# Stepwise mutation of a minibinder against a Pseudomonadota thioesterase

The target is a thioesterase from Pseudomonadota; the sequence may be one domain of it.

Target sequence: MRRLSRIAETLEVDVAFHDVDMMGVVWHGQYLRYLENARWALMNRIGYGFEVILASGFVWPVIECHVRYVRPARFGDRLSVQASLVEWENRLAVNYLVADARTGERVARGRTVQVAVDRGSGAMQFASPPDFLRAVRKVLAGPTEPPA

Starting minibinder: MTAEELDDRLDDLLQPRDRVMWSGDEVKAERKGIEYYIDVKTGEIEATGEDEELKNIILQAIEEVQNQ

Modelled complex:
């Protein structure tokens, strides 16, 4: 229970003209890019970013992705995209909240699950690699409250 | 009942600025810094404070999901 929301990172994004459809509403697939960028910010915060992963000998394919669309966002809106690390021991699971940065109202919610796969053998790992767990535990040991 | 089902129902019932998330068998609902944690397997509810309206919404959501 207390694991929820302990490790999180938030990006603010201005909705660009090319993010929206002809009705001026953010295209539903564009949210996947917002989520991915927030996840990379989260991974960088915990010290397990792209270059670390490249050196690790593992790849981390997304095996599940869920998005729920609560209310539309429009061109000119400013969004807050929060990624929260919620599982790490066997899978890398991240929950996401997209909210209007001015009102705080929920716009979209999401979840991704990734698993470590040994790059050489192709073997899916039951337990997450020790270097990833070490990075997570280091953050848990410090004063690492999520941004508001 | 699954945590995801409860989370989805809470998302419909909560105020727009309220927060909800889930992982495994746990759901967290939050309003103005007051957090409620629900274990969907045991039915246990823990809270960091009191918010009567939020608690009632949680209990309503639980009842509705269980009675589907």
């Amino acid at each position: 229970m207390r694991r929820l929301s302990r490790i999180a990172e938030t990006l603010e994004v201005d909705v660009a003209f090319h993010d929206v459809d002809m009705m001026g509403v953010v295209w539903h697939g564009q949210y996947l890019r917002y989520l991915e960028n927030a996840r990379w910010a989260l991974m960088n915060r915990i010290g397990y970013g792209f270059e670390v992963i490249l050196a690790s000998g593992f790849v981390w394919p997304v095996i599940e992705c869920h998005v729920r669309y609560v209310r539309p966002a429009r061109f000119g809106d400013r969004l807050s995209v929060q990624a929260s690390l919620v599982e790490w021991e066997n899978r890398l699971a991240v929950n996401y909240l997209v909210a209007d940065a001015r009102t705080g109202e929920r716009v979209a919610r999401g979840r991704t699950v990734q698993v470590a796969v040994d790059r050489g053998s192709g073997a899916m790992q039951f337990a997450s690699p020790p270097d990833f767990l070490r990075a997570v535990r280091k953050v848990l040991a410090g004063p690492t409250e999520p941004p508001a | 009942m699954t945590a995801e089902e409860l989370d989805d129902r809470l998302d419909d019932l909560l105020q727009p600025r309220d927060r909800v998330m889930w992982s495994g068998d746990e759901v967290k609902a939050e309003r103005k810094g007051i957090e409620y944690y629900i274990d969907v397997k045991t039915g246990e509810i823990e809270a960091t404070g009191e918010d009567e309206e939020l608690k009632n919404i949680i209990l309503q959501a639980i009842e509705e999901v269980q009675n589907q």

Structures and binding effects alike are computed here; none has been measured.

## Step 1: R19→Y/V20→I/E26→A/E44→K

Binding-wise, the R19→Y/V20→I/E26→A/E44→K variant is predicted to be impaired relative to the parent, here the starting design. In strand 1, the parent's R19 lies against the target's L97 and its side chain hydrogen-bonds to the backbone of the target's G104. Y19 keeps the L97 contact but bonds to the target's Q82 instead. At position 20 the binder's backbone hydrogen bond to the target's R109 disappears, and A26 in strand 2 loses most of E26's contact with the target's L4. E44, in strand 4, only grazes the target's M1, and K44 settles nowhere. Part of the loss may come from trading acids for neutral or basic groups near the target's arginine-bearing N-terminus, but the four mutations cannot be separated. The parent is retained.

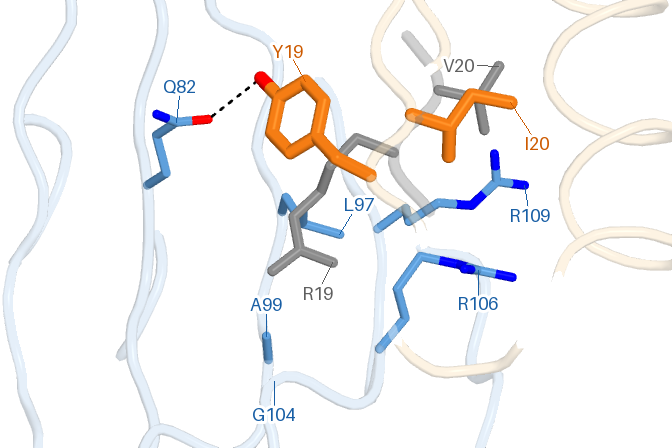
Close-up of R19→Y and V20→I, with the old side chains gray, the new ones orange and the target's residues, including Q82, L97, G104 and R109, blue. The close-ups each come from a single predicted structure, whose polar contacts are dashed; the text goes by what most predictions agree on, which may be fewer bonds.

## Step 2: S23→G

For the S23→G variant, we'd expect binding to be stronger than the parent's. S23 sits in strand 1, where it rests on the target's V86 and hydrogen-bonds to the target's E87. G23 has no side chain to do either and makes only light contact there. In exchange, the backbone of the neighboring G24 now hydrogen-bonds to the target's E87, and E44 gains contact with the target's M1, while D8 loses a backbone hydrogen bond to the target's R68. A plausible reading is that the smaller residue lets the strand sit better against this patch. S23→G is carried forward into the new parent.

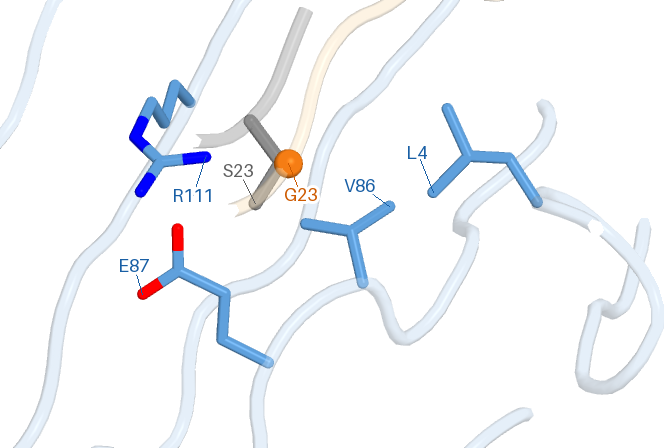
Close-up of S23→G beside the target's L4, V86, E87 and R111.

## Step 3: Q15→I

The entry for this variant, Q15→I, reads: predicted strongly destabilizing for binding. Position 15 is in the loop between helix 1 and strand 1. Its backbone hydrogen bond to the target's R106 survives the mutation, so that contact does not account for the drop. Nearby, R17 no longer rests on the target's E105, and G24's backbone hydrogen bond to the target's E87 is lost. M21 exchanges contact with the target's S84 for contact with its N95. One possible reason is that a greasy side chain gains nothing in a loop that faces charged target residues. The parent keeps Q15.

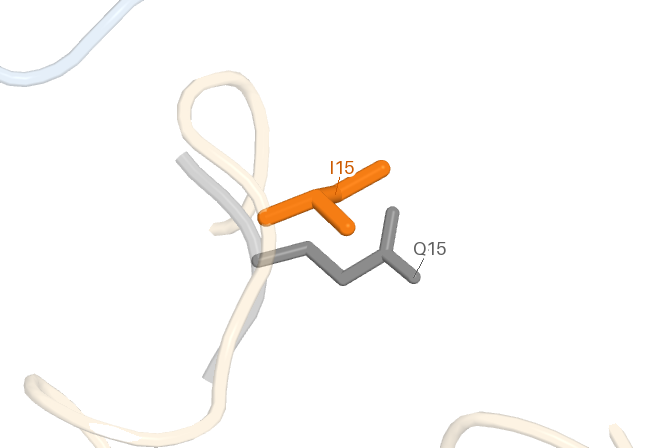
Close-up of Q15→I, with no target residue close enough to be drawn.

## Step 4: Q15→G

Here's the takeaway for Q15→G: binding is predicted to improve. G15 only brushes the target's R106, and the backbone hydrogen bond made by Q15 is gone. So are backbone hydrogen bonds to the same arginine from D11, P16 and D18, although P16 keeps a separate backbone-to-backbone one. On the other side of the ledger, R17 forms a salt bridge with the target's E105, D11 gains contact with the target's R68, and M21 reaches the target's N95. The gain in charge pairing may outweigh the lost hydrogen bonds, though the contacts alone do not settle it. Q15→G joins S23→G in the parent.

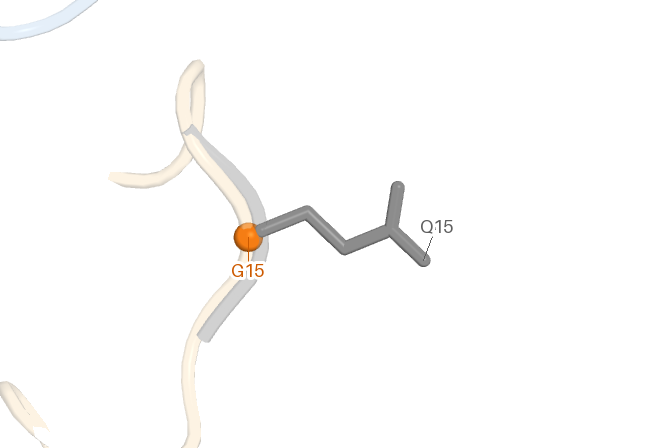
Close-up of Q15→G, with no target residue close enough to be drawn.

## Step 5: D11→M

Comment attached to D11→M: it seems to hurt binding, according to the prediction. In the parent, D11 on helix 1 forms salt bridges with three target arginines, R68, R106 and R109. M11 still lies against all three, and L14 picks up a backbone hydrogen bond to the target's R106, but the salt bridges are gone. The likely cause is charge: methionine can touch arginines but cannot neutralize them. D11 stays in the parent.

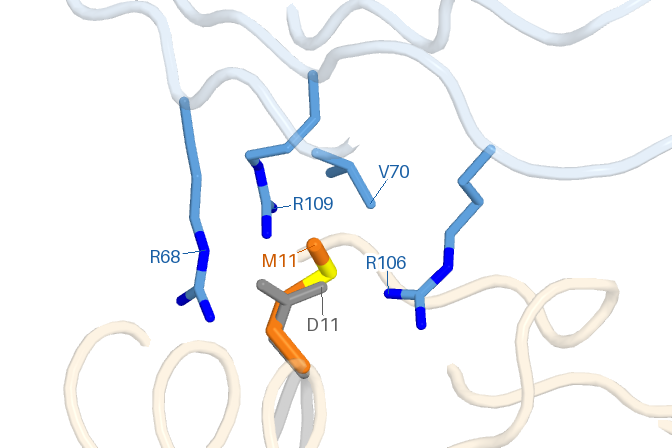
Close-up of D11→M among the target's R68, V70, R106 and R109.

## Step 6: D11→Q/G24→E/E26→L/Y37→F

Binding-wise, the D11→Q/G24→E/E26→L/Y37→F variant is predicted to be severely impaired. The model gives no trustworthy placement for it, so its new contacts cannot be read. What is at stake is clearer from the parent: D11's three salt bridges, G24's backbone hydrogen bond to the target's E87, E26's contacts with the target's M1 and L4 plus a side-chain hydrogen bond to the backbone of its R2, and Y37's contact with the target's R3. Q11 lacks the charge to pair with arginine, and E24 would bring a negative charge toward the target's E87. Either could contribute, but the mutations arrive together and none can be singled out. The parent is unchanged.

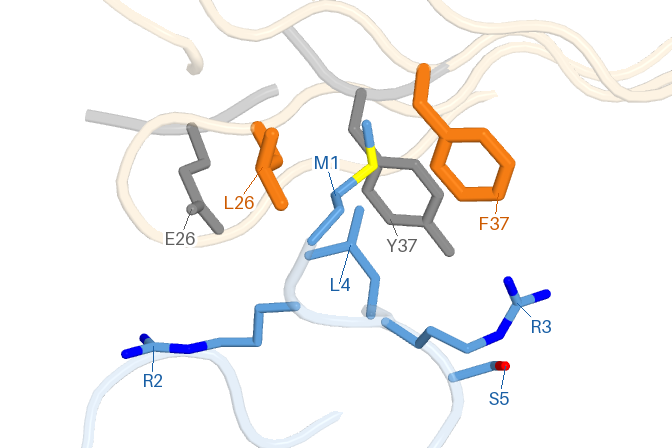
Close-up of E26→L and Y37→F near the target's M1, R2, R3, L4 and S5.

## Step 7: K28→I

For the K28→I variant, we'd expect binding to be on par with the parent's. K28, in strand 2, lies against the target's L4 and S5 and hydrogen-bonds to S5. I28 keeps only the L4 contact. Elsewhere, D11 gains a backbone hydrogen bond to the target's R106 but loses contact with R68, and E26 comes away from the target's M1. The hydrogen bond to S5 therefore seems to carry little weight, perhaps because isoleucine's greasy contact with leucine compensates. With no gain predicted, K28 stays.

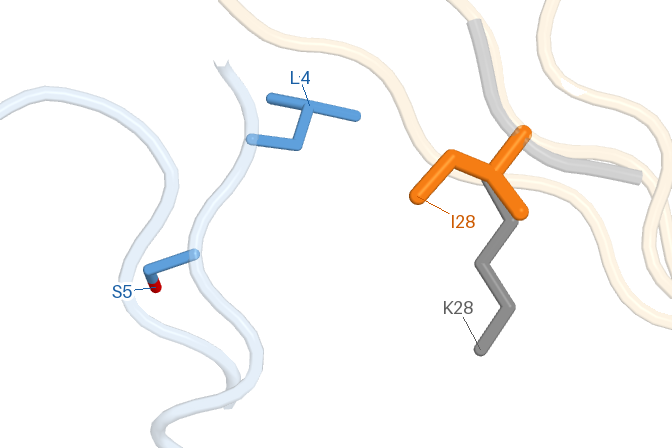
Close-up of K28→I beside the target's L4 and S5.

## Step 8: L14→F

The entry for this variant, L14→F, reads: predicted destabilizing for binding. L14 sits in the loop after helix 1 and makes only slight contact with the target's R106; F14 does the same. Away from the mutation, Y37 gains a hydrogen bond and contact with the target's S5, while D11 loses its contact with the target's R68. These changes do not clearly explain the result. The larger aromatic ring may disturb the loop, but that remains a guess. L14 is kept.

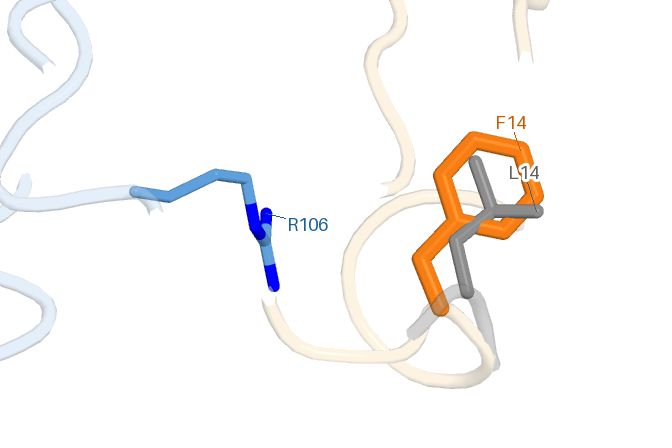
Close-up of L14→F beside the target's R106.

## Step 9: M21→L/D39→N/E44→Y/E46→K

Here's the takeaway for M21→L/D39→N/E44→Y/E46→K: binding is predicted to deteriorate. In strand 1, L21 keeps M21's contacts with the target's L4 and N95 but loses S84. The other three sites lie in strands 3 and 4, near the target's N-terminus. D39 and E44 only skim the target's M1, and their replacements find no stable partner. E46 has more to lose: it rests on M1 and forms a salt bridge with the target's R3, and K46 does neither. Lysine's positive charge is a poor match for that arginine, although the four effects cannot be told apart. The parent stands.

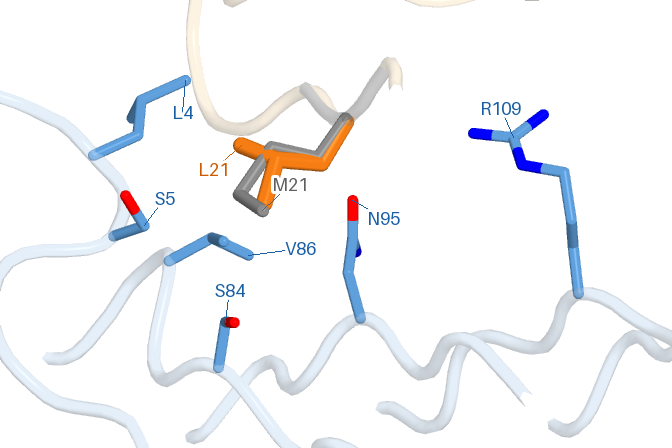
Close-up of M21→L near the target's L4, S84, V86 and N95.

## Step 10: D8→E/D11→E/V20→I/E26→L

Comment attached to D8→E/D11→E/V20→I/E26→L: it seems to help binding, as modelled. On helix 1, E8 loses D8's salt bridge with the target's R68, while E11 keeps salt bridges with R106 and R109 and still lies against R68. In strand 1, I20 retains the backbone hydrogen bond to the target's R109 and adds side-chain contact with it. In strand 2, L26 gives up E26's hydrogen bond and contact with M1 but now covers the target's R2, R3 and L4. K28 loses its contacts with L4 and S5. Added greasy contact at positions 20 and 26 is a reasonable explanation, but the credit cannot be divided among the four. All four enter the new parent, alongside G15 and G23.

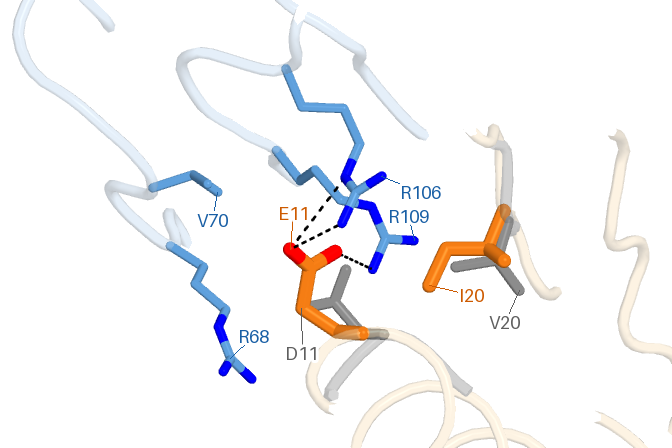
Close-up of D11→E and V20→I beside the target's R68, V70, R106 and R109.

## Step 11: L14→H/R17→Q/R19→I/E44→D

Binding-wise, the L14→H/R17→Q/R19→I/E44→D variant is predicted to be severely impaired, and the model does not settle on a reliable complex. In the parent, R17 lies against the target's E105 and forms a salt bridge with it, and R19 contacts L97 and hydrogen-bonds through its side chain to the backbone of G104. Q17 has no charge for E105, and I19 cannot make a side-chain hydrogen bond. Those losses are plausible contributors, with L14→H and E44→D changing at the same time. The parent is retained.

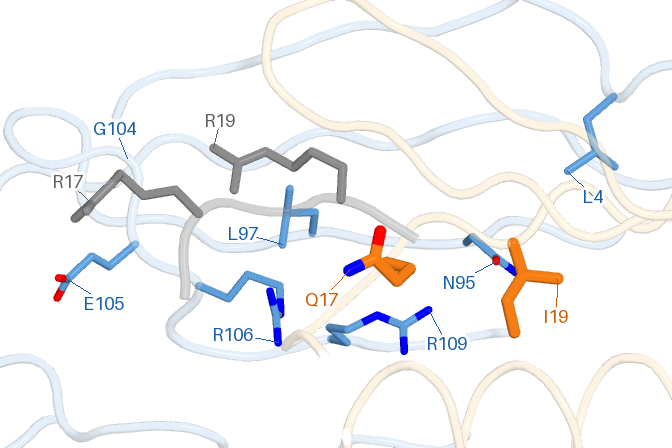
Close-up of R17→Q and R19→I, laid onto the earlier design's pose, near the target's L97, G104, E105 and R106.

## Step 12: L14→H/R17→L/Y37→M/D39→K

For the L14→H/R17→L/Y37→M/D39→K variant, we'd expect binding to be far weaker than the parent's. Again no dependable complex is predicted. L17 cannot form R17's salt bridge with the target's E105. M37 replaces a tyrosine that lies against the target's M1 and R3, and K39 puts a positive charge in the same arginine-bearing neighborhood. Unfavorable charge is a reasonable suspicion, but no single mutation can be blamed. None is carried forward.

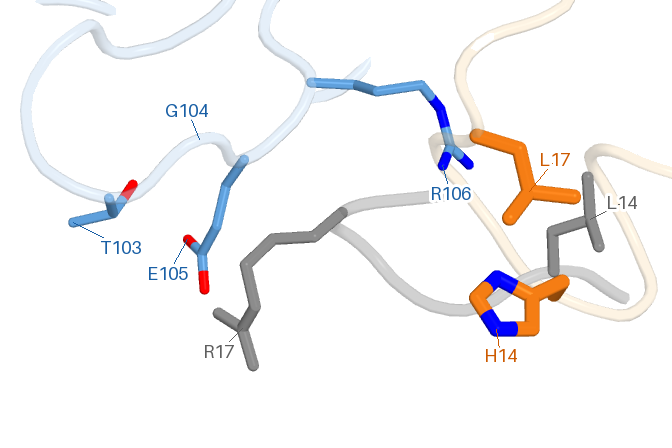
Close-up of R17→L and L14→H, laid onto the earlier design's pose, near the target's T103, G104, E105 and R106.

## Step 13: I38→V

The entry for this variant, I38→V, reads: predicted neutral for binding. I38, in strand 3, makes slight contact with the target's M1, and V38 does the same. The two side chains are both greasy and differ little in size, which fits the flat result. I38 remains in the parent.

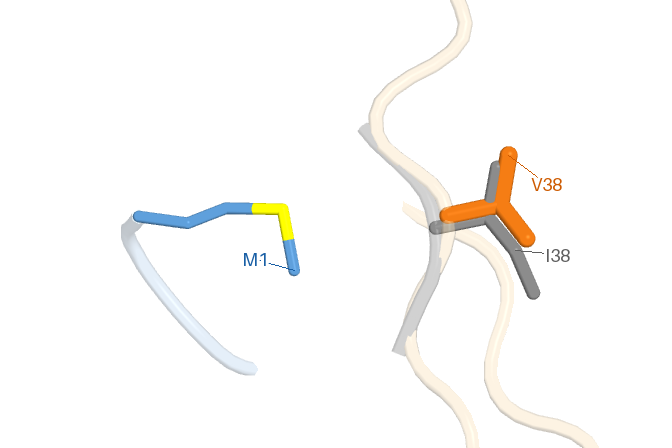
Close-up of I38→V beside the target's M1.

## Step 14: D12→E/L14→K/D39→Q/E46→P

Here's the takeaway for D12→E/L14→K/D39→Q/E46→P: binding is predicted to deteriorate sharply, with no credible placement of the binder. In the parent, D12 on helix 1 forms a salt bridge with the target's R68, and E46 forms one with R3 while resting on M1. E12 keeps the charge, but P46 loses it, and K14 adds a positive charge close to the target's R106. These charge changes may matter, though the mutations are not separable. The parent is unchanged.

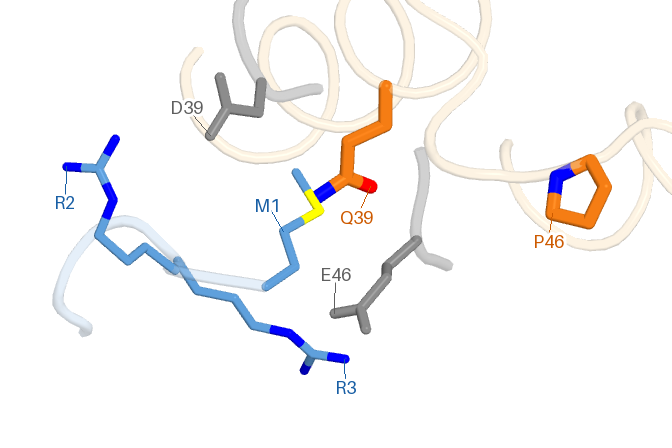
Close-up of E46→P and D39→Q, laid onto the earlier design's pose, near the target's M1, R2 and R3.

## Step 15: D7→Q/E11→W/G23→R/D25→Q

Comment attached to D7→Q/E11→W/G23→R/D25→Q: it seems to hurt binding badly, by prediction, and the complex is not confidently modelled. The parent's D7 forms a salt bridge with the target's R109, and E11 pairs with R106 and R109. Q7 and W11 carry no charge to replace them. R23 puts a large side chain where glycine makes light contact, while D25 has no lasting contact to lose. Removing two acids that face arginines is a likely contributor, not a proven one. The parent stands.

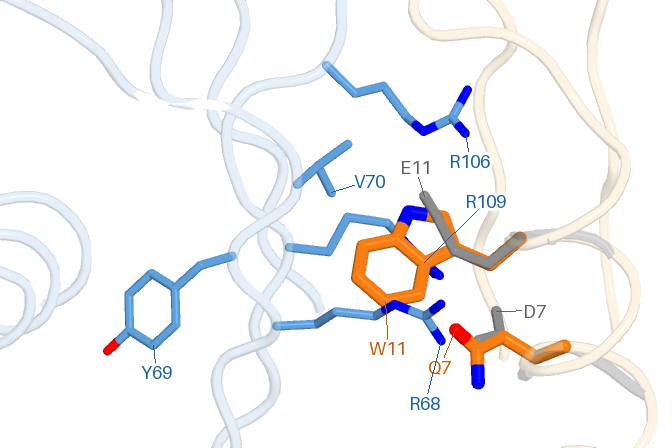
Close-up of E11→W and D7→Q, laid onto the earlier design's pose, near the target's R68, V70, R106 and R109.

## Step 16: E44→D

Binding-wise, the E44→D variant is predicted to be unchanged. E44 rests on the target's M1, and the shorter D44 no longer reaches it. Y37 also leaves M1, and E46 loses its salt bridge with the target's R3. That these losses cost nothing overall is not explained by the contacts; keeping the negative charge at position 44 may help. E44 stays.

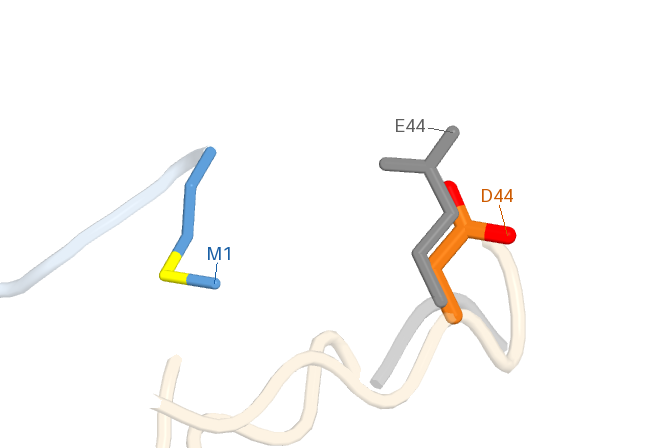
Close-up of E44→D beside the target's M1.

## Step 17: E46→R

For the E46→R variant, we'd expect binding to be weaker than the parent's. R46 still lies against the target's M1, but E46's salt bridge with the target's R3 is gone. Since step 16 loses that same salt bridge without penalty, the positive charge now placed near R3 may matter more than the missing bond. E46 is kept.

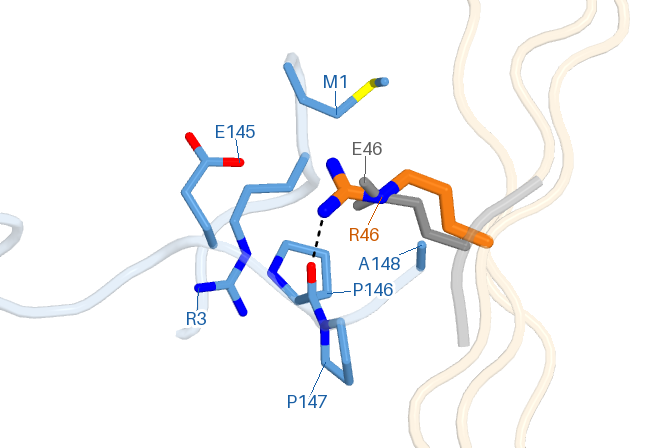
Close-up of E46→R near the target's M1, R3, E145 and P146.

## Final design

The best design is the parent set at step 10. It carries D8→E, D11→E, Q15→G, V20→I, S23→G and E26→L, and is predicted to bind far better than the starting design.

Final minibinder: MTAEELDERLEDLLGPRDRIMWGGDLVKAERKGIEYYIDVKTGEIEATGEDEELKNIILQAIEEVQNQ

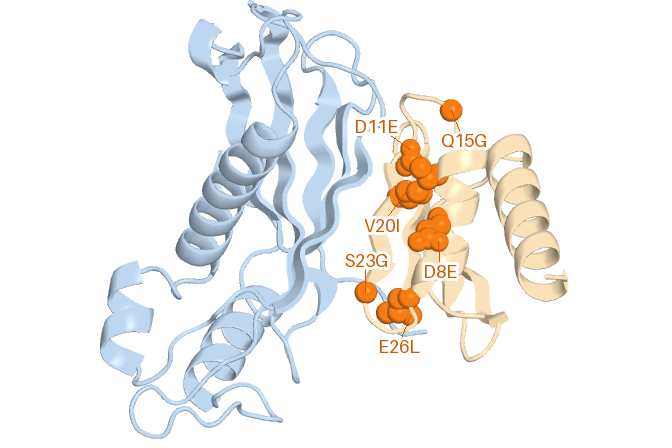
The whole final complex, with the target pale blue, the binder pale orange and the side chains that differ from the start shown as orange spheres.

## What this target wants from a binder

The predictions favor acids on helix 1, facing the target's R68, R106 and R109. Position 11 is the best tested: methionine alone weakens predicted binding, glutamine and tryptophan appear in variants that fail badly, and glutamate sits in a successful combination. D7 and D12 form salt bridges in the same region, but neither is tested alone.

In the loop that follows, glycine is favored at position 15 and isoleucine is strongly disfavored. L14 is best left alone: phenylalanine weakens predicted binding, and histidine and lysine occur only in failing combinations. R17 and R19 appear worth keeping, for the target's E105 and for L97 and G104 respectively, though every replacement there comes with other mutations.

In strand 1, glycine at position 23 is favored over serine. Isoleucine at 20 and leucine at 26 belong to the successful step 10, yet each also appears in a weaker combination, so their support is conditional.

Near the target's M1 and R3, a negative charge at position 46 is favored and arginine is disfavored. Position 44 tolerates aspartate in place of glutamate. Positions 28 and 38 accept the single changes tried, K28→I and I38→V, without predicted gain or loss. Overall, what to avoid is removing acids that face the target's arginines, placing positive charge beside them, and adding bulk to the loop after helix 1.